The target was a DNA-binding response regulator from Chloroflexota, possibly a single domain of the full protein. Regulators of this kind generally pass a signal on through phosphorylation of a conserved aspartate.

Target sequence: MSAKILIVEDDESMARILQINLADTGYEVILTHDGQTGLRKFDEIKPDVVMLDIVLPDMTGHDVCRRIRHKSNVPILMMSATAITEEDIAEGLDIGADEYMLKPLGNIELAARLKALMRRTTMEQDARRTIINYEDDYMSIDISSRRVYIEGREVRLTPTEFSLLTVFVQNEGQVLSFGEILEKVWGPEYDNEHHYPRIYVSHLRRKIEPDYKNPTYIHNEYGVGYRFVSNIGGGVR

The binder was a 79-residue minibinder whose contacts came from three helices and the loop between the first two.

Starting sequence: DDDDDESEEERKKRLEEEILLLGFKKMLKGNDKEIAAPLKANDDDDDDSYEGQRRRQKKNNEIIKEFLIQQAEKAEKEQ

Computed backbone of the complex, before any changes:
Amino acid sequence: MSAKILIVEDDESMARILQINLADTGYEVILTHDGQTGLRKFDEIKPDVVMLDIVLPDMTGHDVCRRIRHKSNVPILMMSATAITEEDIAEGLDIGADEYMLKPLGNIELAARLKALMRRTTMEQDARRTIINYEDDYMSIDISSRRVYIEGREVRLTPTEFSLLTVFVQNEGQVLSFGEILEKVWGPEYDNEHHYPRIYVSHLRRKIEPDYKNPTYIHNEYGVGYRFVSNIGGGVR
Amino acid sequence: DDDDDESEEERKKRLEEEILLLGFKKMLKGNDKEIAAPLKANDDDDDDSYEGQRRRQKKNNEIIKEFLIQQAEKAEKEQ
Repeated sequence: MSAKILIVEDDESMARILQINLADTGYEVILTHDGQTGLRKFDEIKPDVVMLDIVLPDMTGHDVCRRIRHKSNVPILMMSATAITEEDIAEGLDIGADEYMLKPLGNIELAARLKALMRRTTMEQDARRTIINYEDDYMSIDISSRRVYIEGREVRLTPTEFSLLTVFVQNEGQVLSFGEILEKVWGPEYDNEHHYPRIYVSHLRRKIEPDYKNPTYIHNEYGVGYRFVSNIGGGVR
Repeated sequence: DDDDDESEEERKKRLEEEILLLGFKKMLKGNDKEIAAPLKANDDDDDDSYEGQRRRQKKNNEIIKEFLIQQAEKAEKEQ
């Protein structure tokens, strides 16, 4: 069964080139050229990945991303033809995008990032991973179902946010450097995306911490990285 | 005699897409970093409105296409 990619790309030639190339690598690719059609097709085909232009003729790609996130945790890769600042990335991640890439998307790089993104969304575990749940009076994490509960209510995490939380829980008490986090969560394909750990930790804190400005789970180790600390009465299993 | 009523403009579009695809595949063999400077220079437009963003994206897409055509031409010469 081929993975399905929904592409929302205004430029018809660029979209067709992506379609042909990704189909050659084994994906089933569905093209749309504006936000409204993209949203309708999303509901119809239920894709495994969405590739999405930031600027579309009828709405922003951020609007499309927000609407998809209201009902789905599907991986979303944003594409930009303009330079991307850390502020642009942070805005997109606030809305729920998993990643930003600058066009043109090199075939080797695109294929590697799609594979890494799909890897973060699956429950297929290699032999090195141990399934470790976490529970305390405030937060509950069920790794096998990929569900997180805060005060008994389910909290939606994107695939990347969940992977990040899992890496922290599996390394409870241990300081993880920025580079270690980058490699463990995103993989070696991302070795030059040094800003990702900081941005994603900020987003994860907003979803799981009682007060994200004064975090009690994910602590800064200034200049080094981050450390996850169990709450009182909590623990990994 | 049947579905071969492709207009001259449709033929040119199809041929352009074939050239762009060749350039895209050739670019993937190590040349994708050469485009960064032209795209960065165009991003210095300070019109932050949505209309300005659309204008910059359209211009940058054309820069990308021109780059892909150049990659296709380079690949043909190297053979």

Every structure and every effect on binding described here was computed with a structure prediction model; nothing was measured in a laboratory.

In the starting model, helix 1 of the binder lay along a target helix. Its Leu20, Leu21 and Phe24 covered target Ile17, Ile20 and Asn21, while Lys13 and Lys25 formed salt bridges with target Glu12 and Asp24. Helix 2 crossed near target Pro104 and Thr82, with binder Ile35 against the proline and binder Asp32 close to target Glu109, a residue of like charge. Helix 3 ran over the target's loops: Tyr50, Arg54 and Gln57 met the stretch from Val55 to Thr60, Asn60 reached Ala81, and Ile64 and Lys65 met Met14, with Lys65 also paired to Asp11.

The first round combined two helix 2 mutations, Asp32Ile and Leu39Met. Asp32 had sat near target Glu109, and Leu39 had only grazed target Ala81 and Lys103. Computed binding was essentially unchanged, so the parent sequence stayed as it was. Ile32 now rested on target Pro104 and Met39 on Ala81. Both contacts suit nonpolar side chains, but the model gave them little weight here.

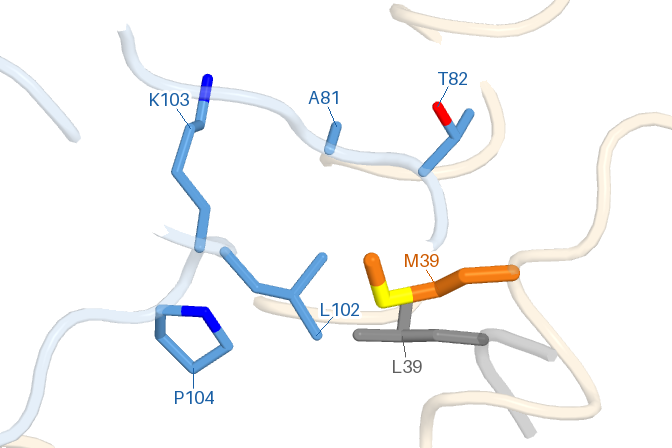
Close-up of Leu39Met, with the old side chain in gray, the new one in orange and target residues Ala81, Thr82, Leu102, Lys103 and Pro104 in blue. In every panel, a dashed line is a polar contact in that particular model; a bond that most other predictions lack is treated as absent in the text.

The next round tested Asp43Glu, also in helix 2. Asp43 had touched target Thr82 and hydrogen-bonded to the backbone of target Ala83. Predicted affinity held level, and the mutation was not carried forward. Glu43 only brushed Thr82 and the hydrogen bond was gone, which suggests that this polar contact contributed little in the model.

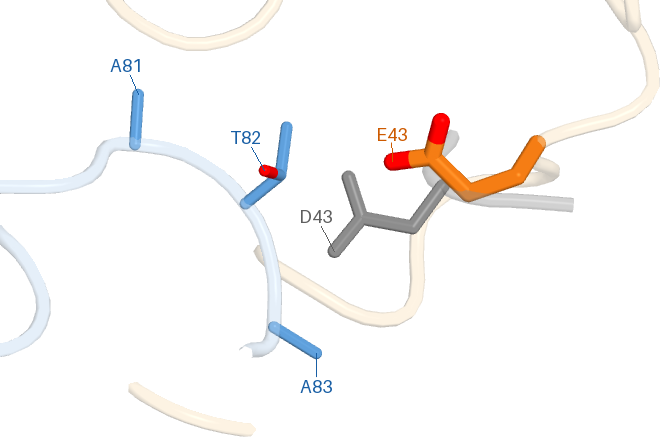
Close-up of Asp43Glu beside target residues Ala81, Thr82 and Ala83.

Tyr50Met followed, at the start of helix 3. Tyr50 had lain against target Val55 and Thr60, and its side chain had hydrogen-bonded to the backbone of Leu56 and Met59. The mutation came out behind in the prediction and was dropped. The model could not place Met50 with confidence, so its contacts are unknown. A plausible reason is that methionine has no hydroxyl group with which to replace those hydrogen bonds.

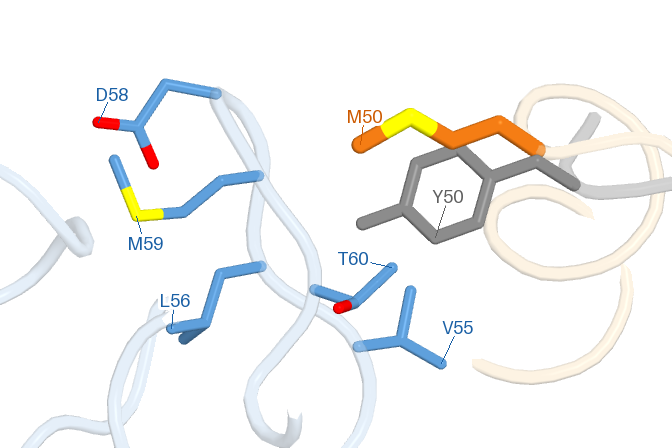
Close-up of Tyr50Met with target residues Val55, Leu56, Asp58, Met59 and Thr60.

Four mutations were then made together: Glu6Asp, Met27Tyr, Gln53Ile and Gln70Glu. Met27, in the loop after helix 1, had rested on target Pro104. Gln53 had made slight contact with Val55, and residues 6 and 70 had no steady contact with the target. The set neither raised nor lowered computed binding appreciably, and the parent sequence was kept. Tyr27 covered Pro104 and Gly106, and Ile53 settled on Val55, but Asp43 lost its contact with Thr82. The small gains and losses may have offset one another.

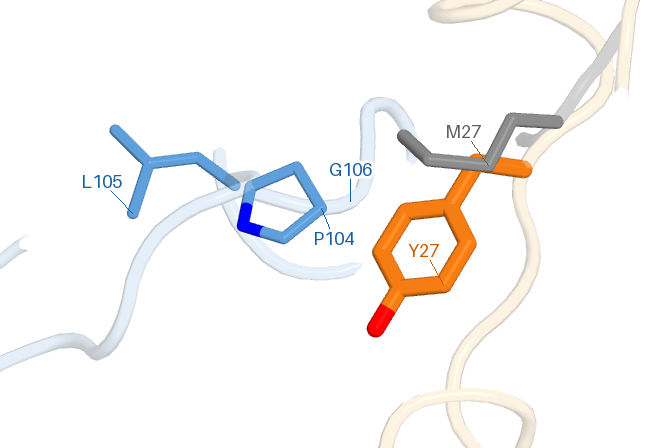
Close-up of Met27Tyr near target residues Pro104, Leu105 and Gly106.

Leu68Tyr came next, near the end of helix 3, where Leu68 had made only passing contact with target Met14. The mutation was predicted to improve binding, and it became part of the parent sequence. Tyr68 lay against Met14, Pro104 and Leu105, and its side chain hydrogen-bonded to the backbone of Leu105. The salt bridge from Lys13 to target Glu12 was lost, yet the result was still favorable. The larger aromatic side chain, which can also form a hydrogen bond, probably accounts for the gain.

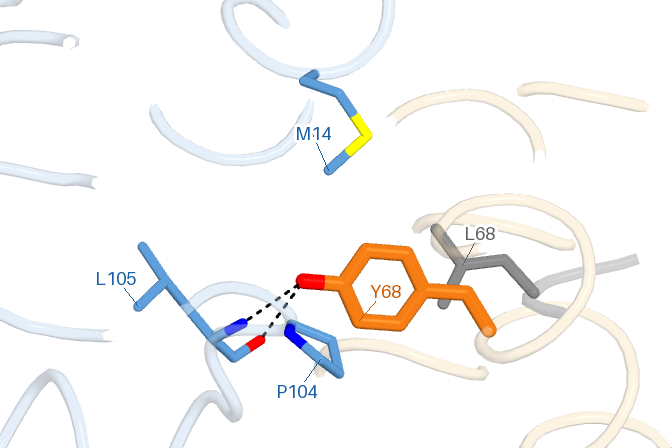
Close-up of Leu68Tyr with target residues Met14, Pro104 and Leu105.

On this new parent, the following round joined Asp32Asn, Tyr50Asp, Gln53Phe and Lys58Arg. Asp32 now touched target Pro104 while remaining near Glu109. Tyr50 kept its contacts with the loop from Val55 to Thr60, Gln53 lightly met Val55, and Lys58 lightly met Asp10. Together the mutations were predicted to impair binding, and none was retained. Asn32 still touched Pro104 and Phe53 moved onto target Ile54, but Asp50 and Arg58 had no steady contact. Loss of the tyrosine's contacts is a likely contributor, though the round cannot separate the four.

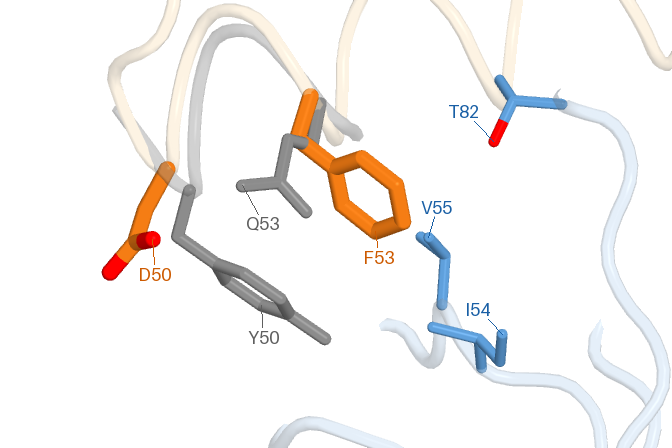
Close-up of Tyr50Asp and Gln53Phe, with the old binder laid onto the new pose, near target residues Ile54, Val55 and Thr82.

Another group of four was Phe24Val, Arg54Val, Gln57Phe and Asn61Lys. Phe24 had filled a site formed by target Ile17, Leu18, Asn21, Leu105, Gly106 and Asn107. Arg54 had lain on Val55 and Pro57, Gln57 had hydrogen-bonded to the backbone of Val55, and Asn61 had made light contacts around Asp11. Predicted affinity fell sharply, and the parent sequence was unchanged. None of the four new side chains was placed with confidence, so the loss cannot be traced to particular contacts or to one mutation.

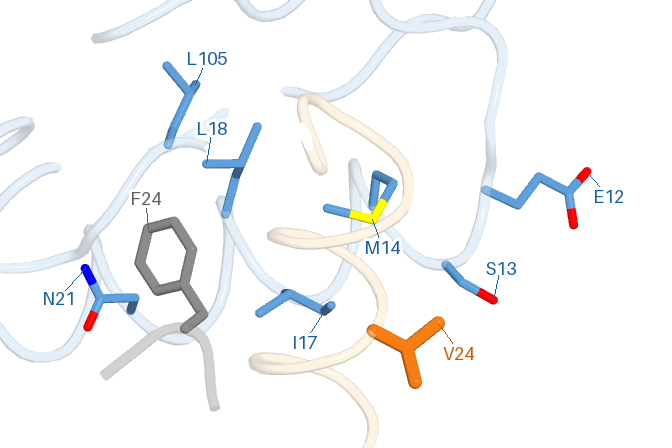
Close-up of Phe24Val, with the variant laid onto the earlier design's pose, near target residues Glu12, Ser13, Met14, Ile17, Leu18, Asn21 and Leu105.

Position 50 was revisited alone with Tyr50Glu, which replaced the same tyrosine contacts with target Val55, Met59 and Thr60 and the hydrogen bonds to the backbone of Leu56 and Met59. Computed binding stayed about where it had been, and Tyr50 remained in the parent. Glu50 had no steady contact with the target. Elsewhere, Lys13 regained its salt bridge with Glu12 and Ile64 its contact with Met14, which may have compensated.

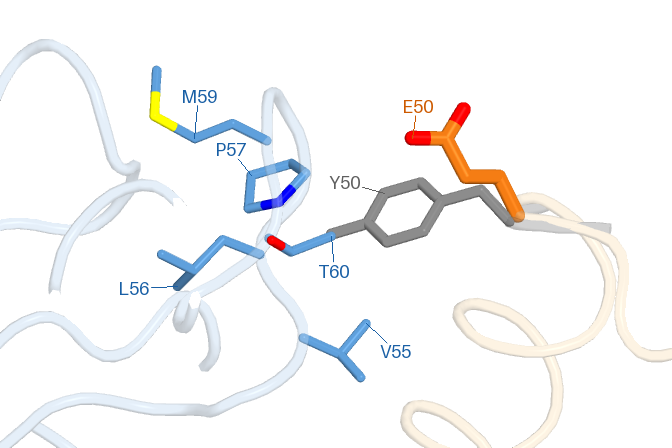
Close-up of Tyr50Glu with target residues Val55, Leu56, Pro57, Met59 and Thr60.

The next pair was Asp32Ile and Asp43Asn, both in helix 2. Asp32 had touched target Pro104 while lying near Glu109, and Asp43 had no steady contact in this parent. The double mutant came out ahead in the prediction, and both mutations were carried forward. Ile32 kept the proline contact and Asn43 met Thr82. Removing a negative charge near target Glu109 may have helped, but the round does not show how much each mutation contributed.

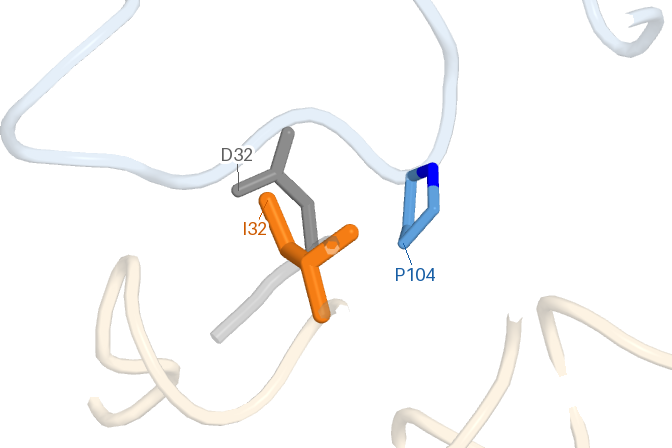
Close-up of Asp32Ile beside target residue Pro104.

Phe24Arg then tested the helix 1 phenylalanine by itself, against the same nonpolar surroundings of target Ile17, Leu18 and Leu105. Predicted affinity dropped by a large margin, and the mutation was rejected. The binder shifted in the model, Arg24 had no steady contact, and neighboring Leu20 and Glu17 lost theirs with Ile17 and Arg16. A charged side chain is probably a poor substitute in so nonpolar a site.

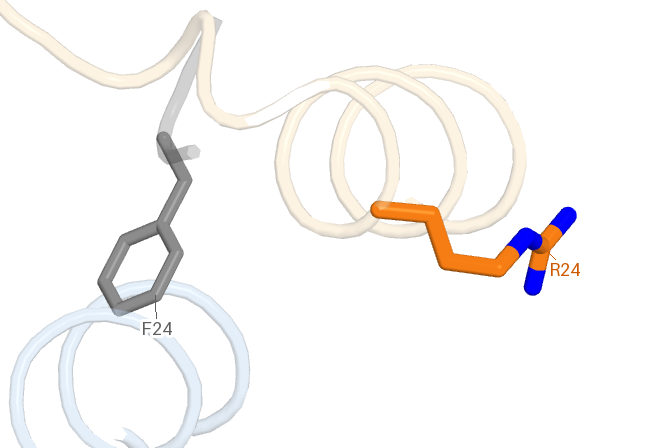
Close-up of Phe24Arg, with the old binder laid onto the new pose and no target residue close enough to be drawn.

Asn43Gln and Gln53Leu were paired next. Asn43 had rested on target Thr82, and Gln53 had barely met Val55. The prediction showed no meaningful difference, and the parent sequence stood. Gln43 kept the Thr82 contact and Leu53 gained one with Val55, so the extra nonpolar contact apparently added little.

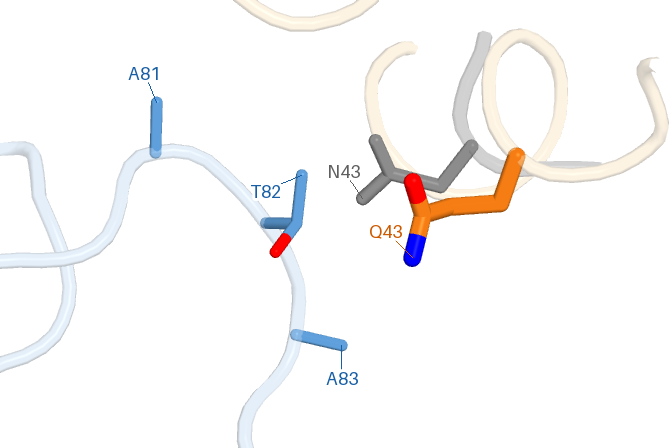
Close-up of Asn43Gln with target residues Ala81, Thr82 and Ala83.

Lys25Arg and Tyr68Arg were tried as a pair. Lys25 had formed a salt bridge with target Asp24; Tyr68 had covered Ile17 and Pro104 and hydrogen-bonded to the backbone of Leu105. The pair was predicted to impair binding severely, and the parent kept both original residues. Arg25 preserved the salt bridge and added a hydrogen bond to Asn21, whereas Arg68 only skimmed Met14, Ile17 and Leu105. Suspicion therefore falls on the lost tyrosine, although the two mutations were not separated.

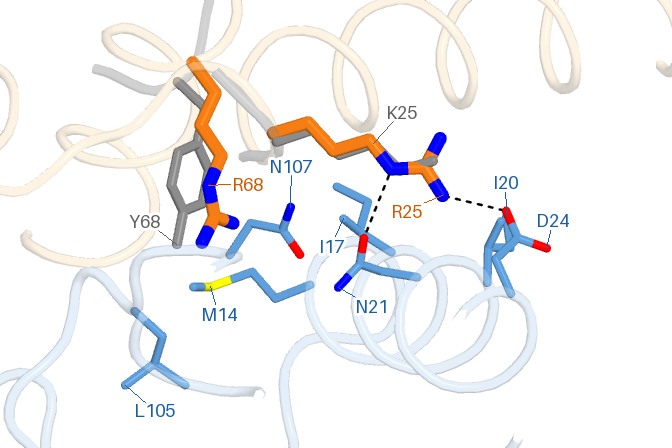
Close-up of Tyr68Arg and Lys25Arg with target residues Met14, Ile17, Ile20, Asn21, Asp24, Leu105 and Asn107.

Leu20Trp enlarged a helix 1 residue that had rested on target Ile17. It came out far behind in the prediction and was discarded. Trp20 was not placed with confidence, so the contacts do not explain the result; the much larger side chain may simply not have fitted.

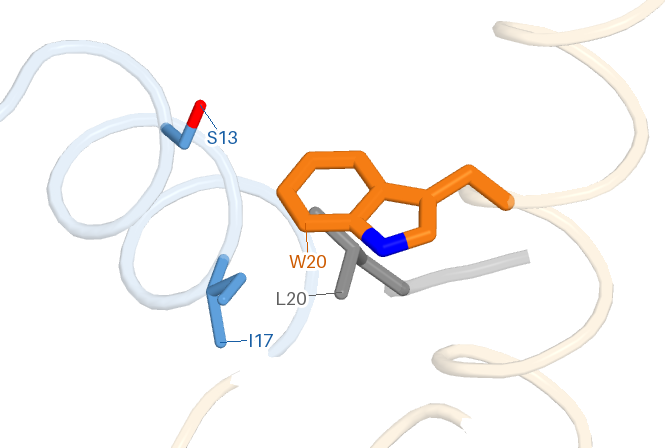
Close-up of Leu20Trp near target residues Ser13 and Ile17.

Asn61Ala shortened a helix 3 side chain that had touched target Asp11. Computed binding barely moved, and Asn61 was retained. Ala61 still touched Asp11, so the polar end of asparagine was probably not important in the model.

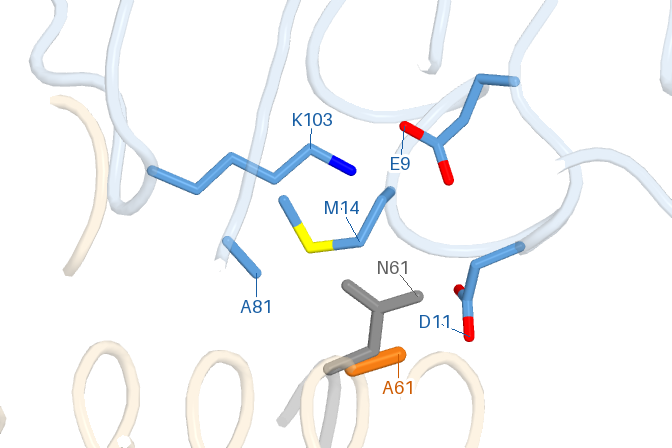
Close-up of Asn61Ala with target residues Glu9, Asp11, Met14, Ala81 and Lys103.

Four mutations then came together: Ala36Arg, Leu39Met, Asn43Leu and Tyr50His. Ala36 had no steady contact, Leu39 lightly met target Ala81, Lys103 and Pro104, and Asn43 rested on Thr82. Tyr50 touched Thr60 and hydrogen-bonded to the backbone of Leu56 and Met59. The combination was predicted to improve binding, and all four entered the parent sequence. Arg36 hydrogen-bonded to the backbone of Lys103, Met39 lay on Ala81, Leu43 covered Thr82 and Ile84, and His50 hydrogen-bonded to the backbone of Leu56 and Pro57. Added contacts along helix 2 plausibly helped, but no single mutation can claim the gain.

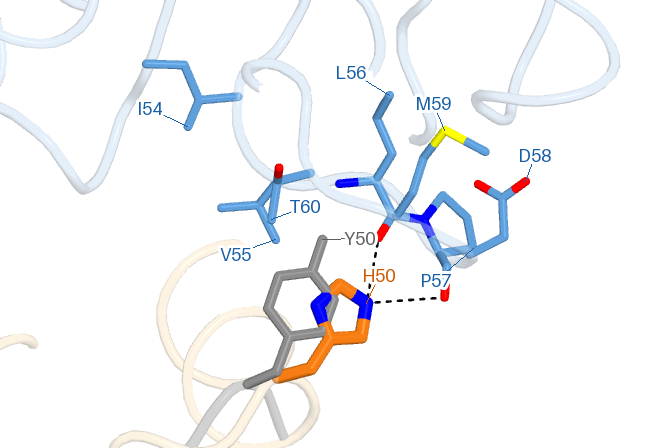
Close-up of Tyr50His with target residues Ile54, Val55, Leu56, Pro57, Asp58, Met59 and Thr60.

Phe24Met, Ala41Val, His50Tyr and Asn61Arg were combined next. Phe24 still filled its site around target Ile17 and Leu105, Ala41 had no steady contact, His50 held the backbone of Leu56 and Pro57, and Asn61 made only light contacts. Predicted affinity fell, and the parent sequence was left intact. Met24 kept most of the phenylalanine's contacts, and Tyr50 recovered its earlier ones. Arg61 formed salt bridges with Glu9, Asp10 and Asp53 but lay near Lys103, a like charge. Because so many contacts were kept or gained, they do not clearly explain the loss.

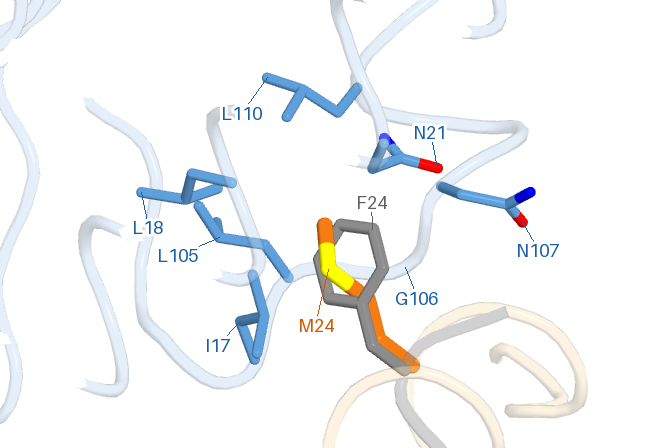
Close-up of Phe24Met with target residues Ile17, Leu18, Asn21, Leu105, Gly106, Asn107 and Leu110.

Phe24Met was also tested alone, replacing the same phenylalanine contacts with target Ile17, Leu18, Asn21 and Leu105 to Asn107. The outcome was a near tie, and Phe24 stayed. Met24 reproduced all of those contacts, including the hydrogen bond between its backbone and that of Asn107. A flexible nonpolar side chain thus seems able to fill this site, and the deficit of the preceding combination probably lay with its other mutations or their interplay.

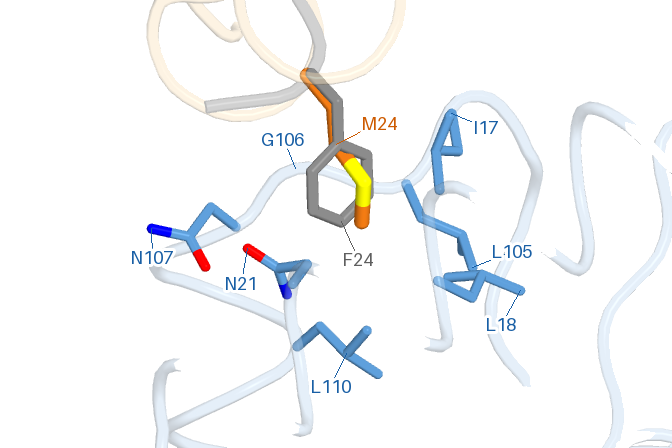
Close-up of Phe24Met alone with target residues Ile17, Leu18, Asn21, Leu105, Gly106, Asn107 and Leu110.

The best design overall was therefore the parent carrying Asp32Ile, Ala36Arg, Leu39Met, Asp43Leu, Tyr50His and Leu68Tyr. Its computed binding was far ahead of the starting design's.

Final sequence: DDDDDESEEERKKRLEEEILLLGFKKMLKGNIKEIRAPMKANLDDDDDSHEGQRRRQKKNNEIIKEFYIQQAEKAEKEQ

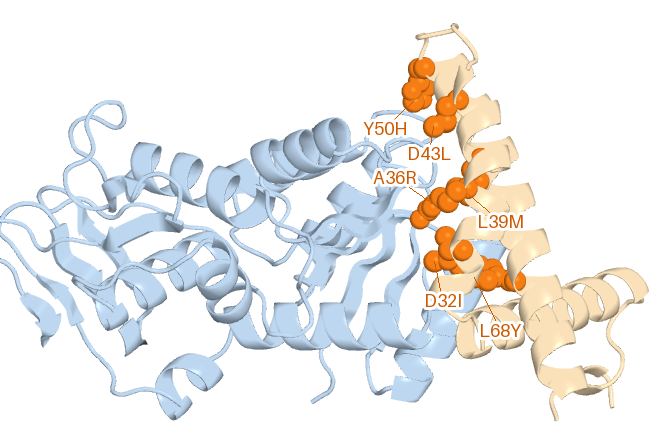
The whole final complex, with the target in pale blue, the binder in pale orange and the side chains that differ from the start as orange spheres.

The predictions favor a binder that presents a nonpolar face from helix 1 to the target helix containing Ile17. Position 24 matters most clearly: phenylalanine and methionine served about equally well, arginine alone was strongly unfavorable, and valine appeared only in a group that fared badly. Position 20 favors leucine over tryptophan.

At position 68, facing target Met14, Pro104 and Leu105, tyrosine was preferred to leucine in a direct comparison. Arginine there is best avoided, with the caution that it was tested only alongside Lys25Arg.

Along helix 2, the predictions lean toward nonpolar side chains: isoleucine at 32 against Pro104, methionine at 39 against Ala81, and leucine at 43 against Thr82 and Ile84. These entered in groups, and Ile32 with Met39 made no difference in the starting design, so their benefit may depend on the rest of the sequence. Arginine at 36, reaching the backbone of Lys103, carries the same doubt.

Position 50 faces exposed backbone in the target's loop at Leu56 to Met59. Histidine belonged to the best combination, while tyrosine and glutamate scored alike in an earlier parent; methionine was unfavorable, and aspartate appeared in a losing group. Position 61 tolerated alanine, and the groups that put lysine or arginine there did poorly, without proof that the charge was to blame.

Finally, the target's acidic residues offer partners for basic side chains. In the final model, binder Lys13, Lys25, Lys29, Arg54 and Lys65 pair with target Glu12, Asp24, Glu109, Asp10 and Asp11. Keeping these pairs is reasonable, but their individual worth was not isolated, and the Lys13 pair came and went without tracking the outcome. The firmer guidance is to fill the nonpolar sites with side chains of suitable size and to keep charge out of the site occupied by Phe24.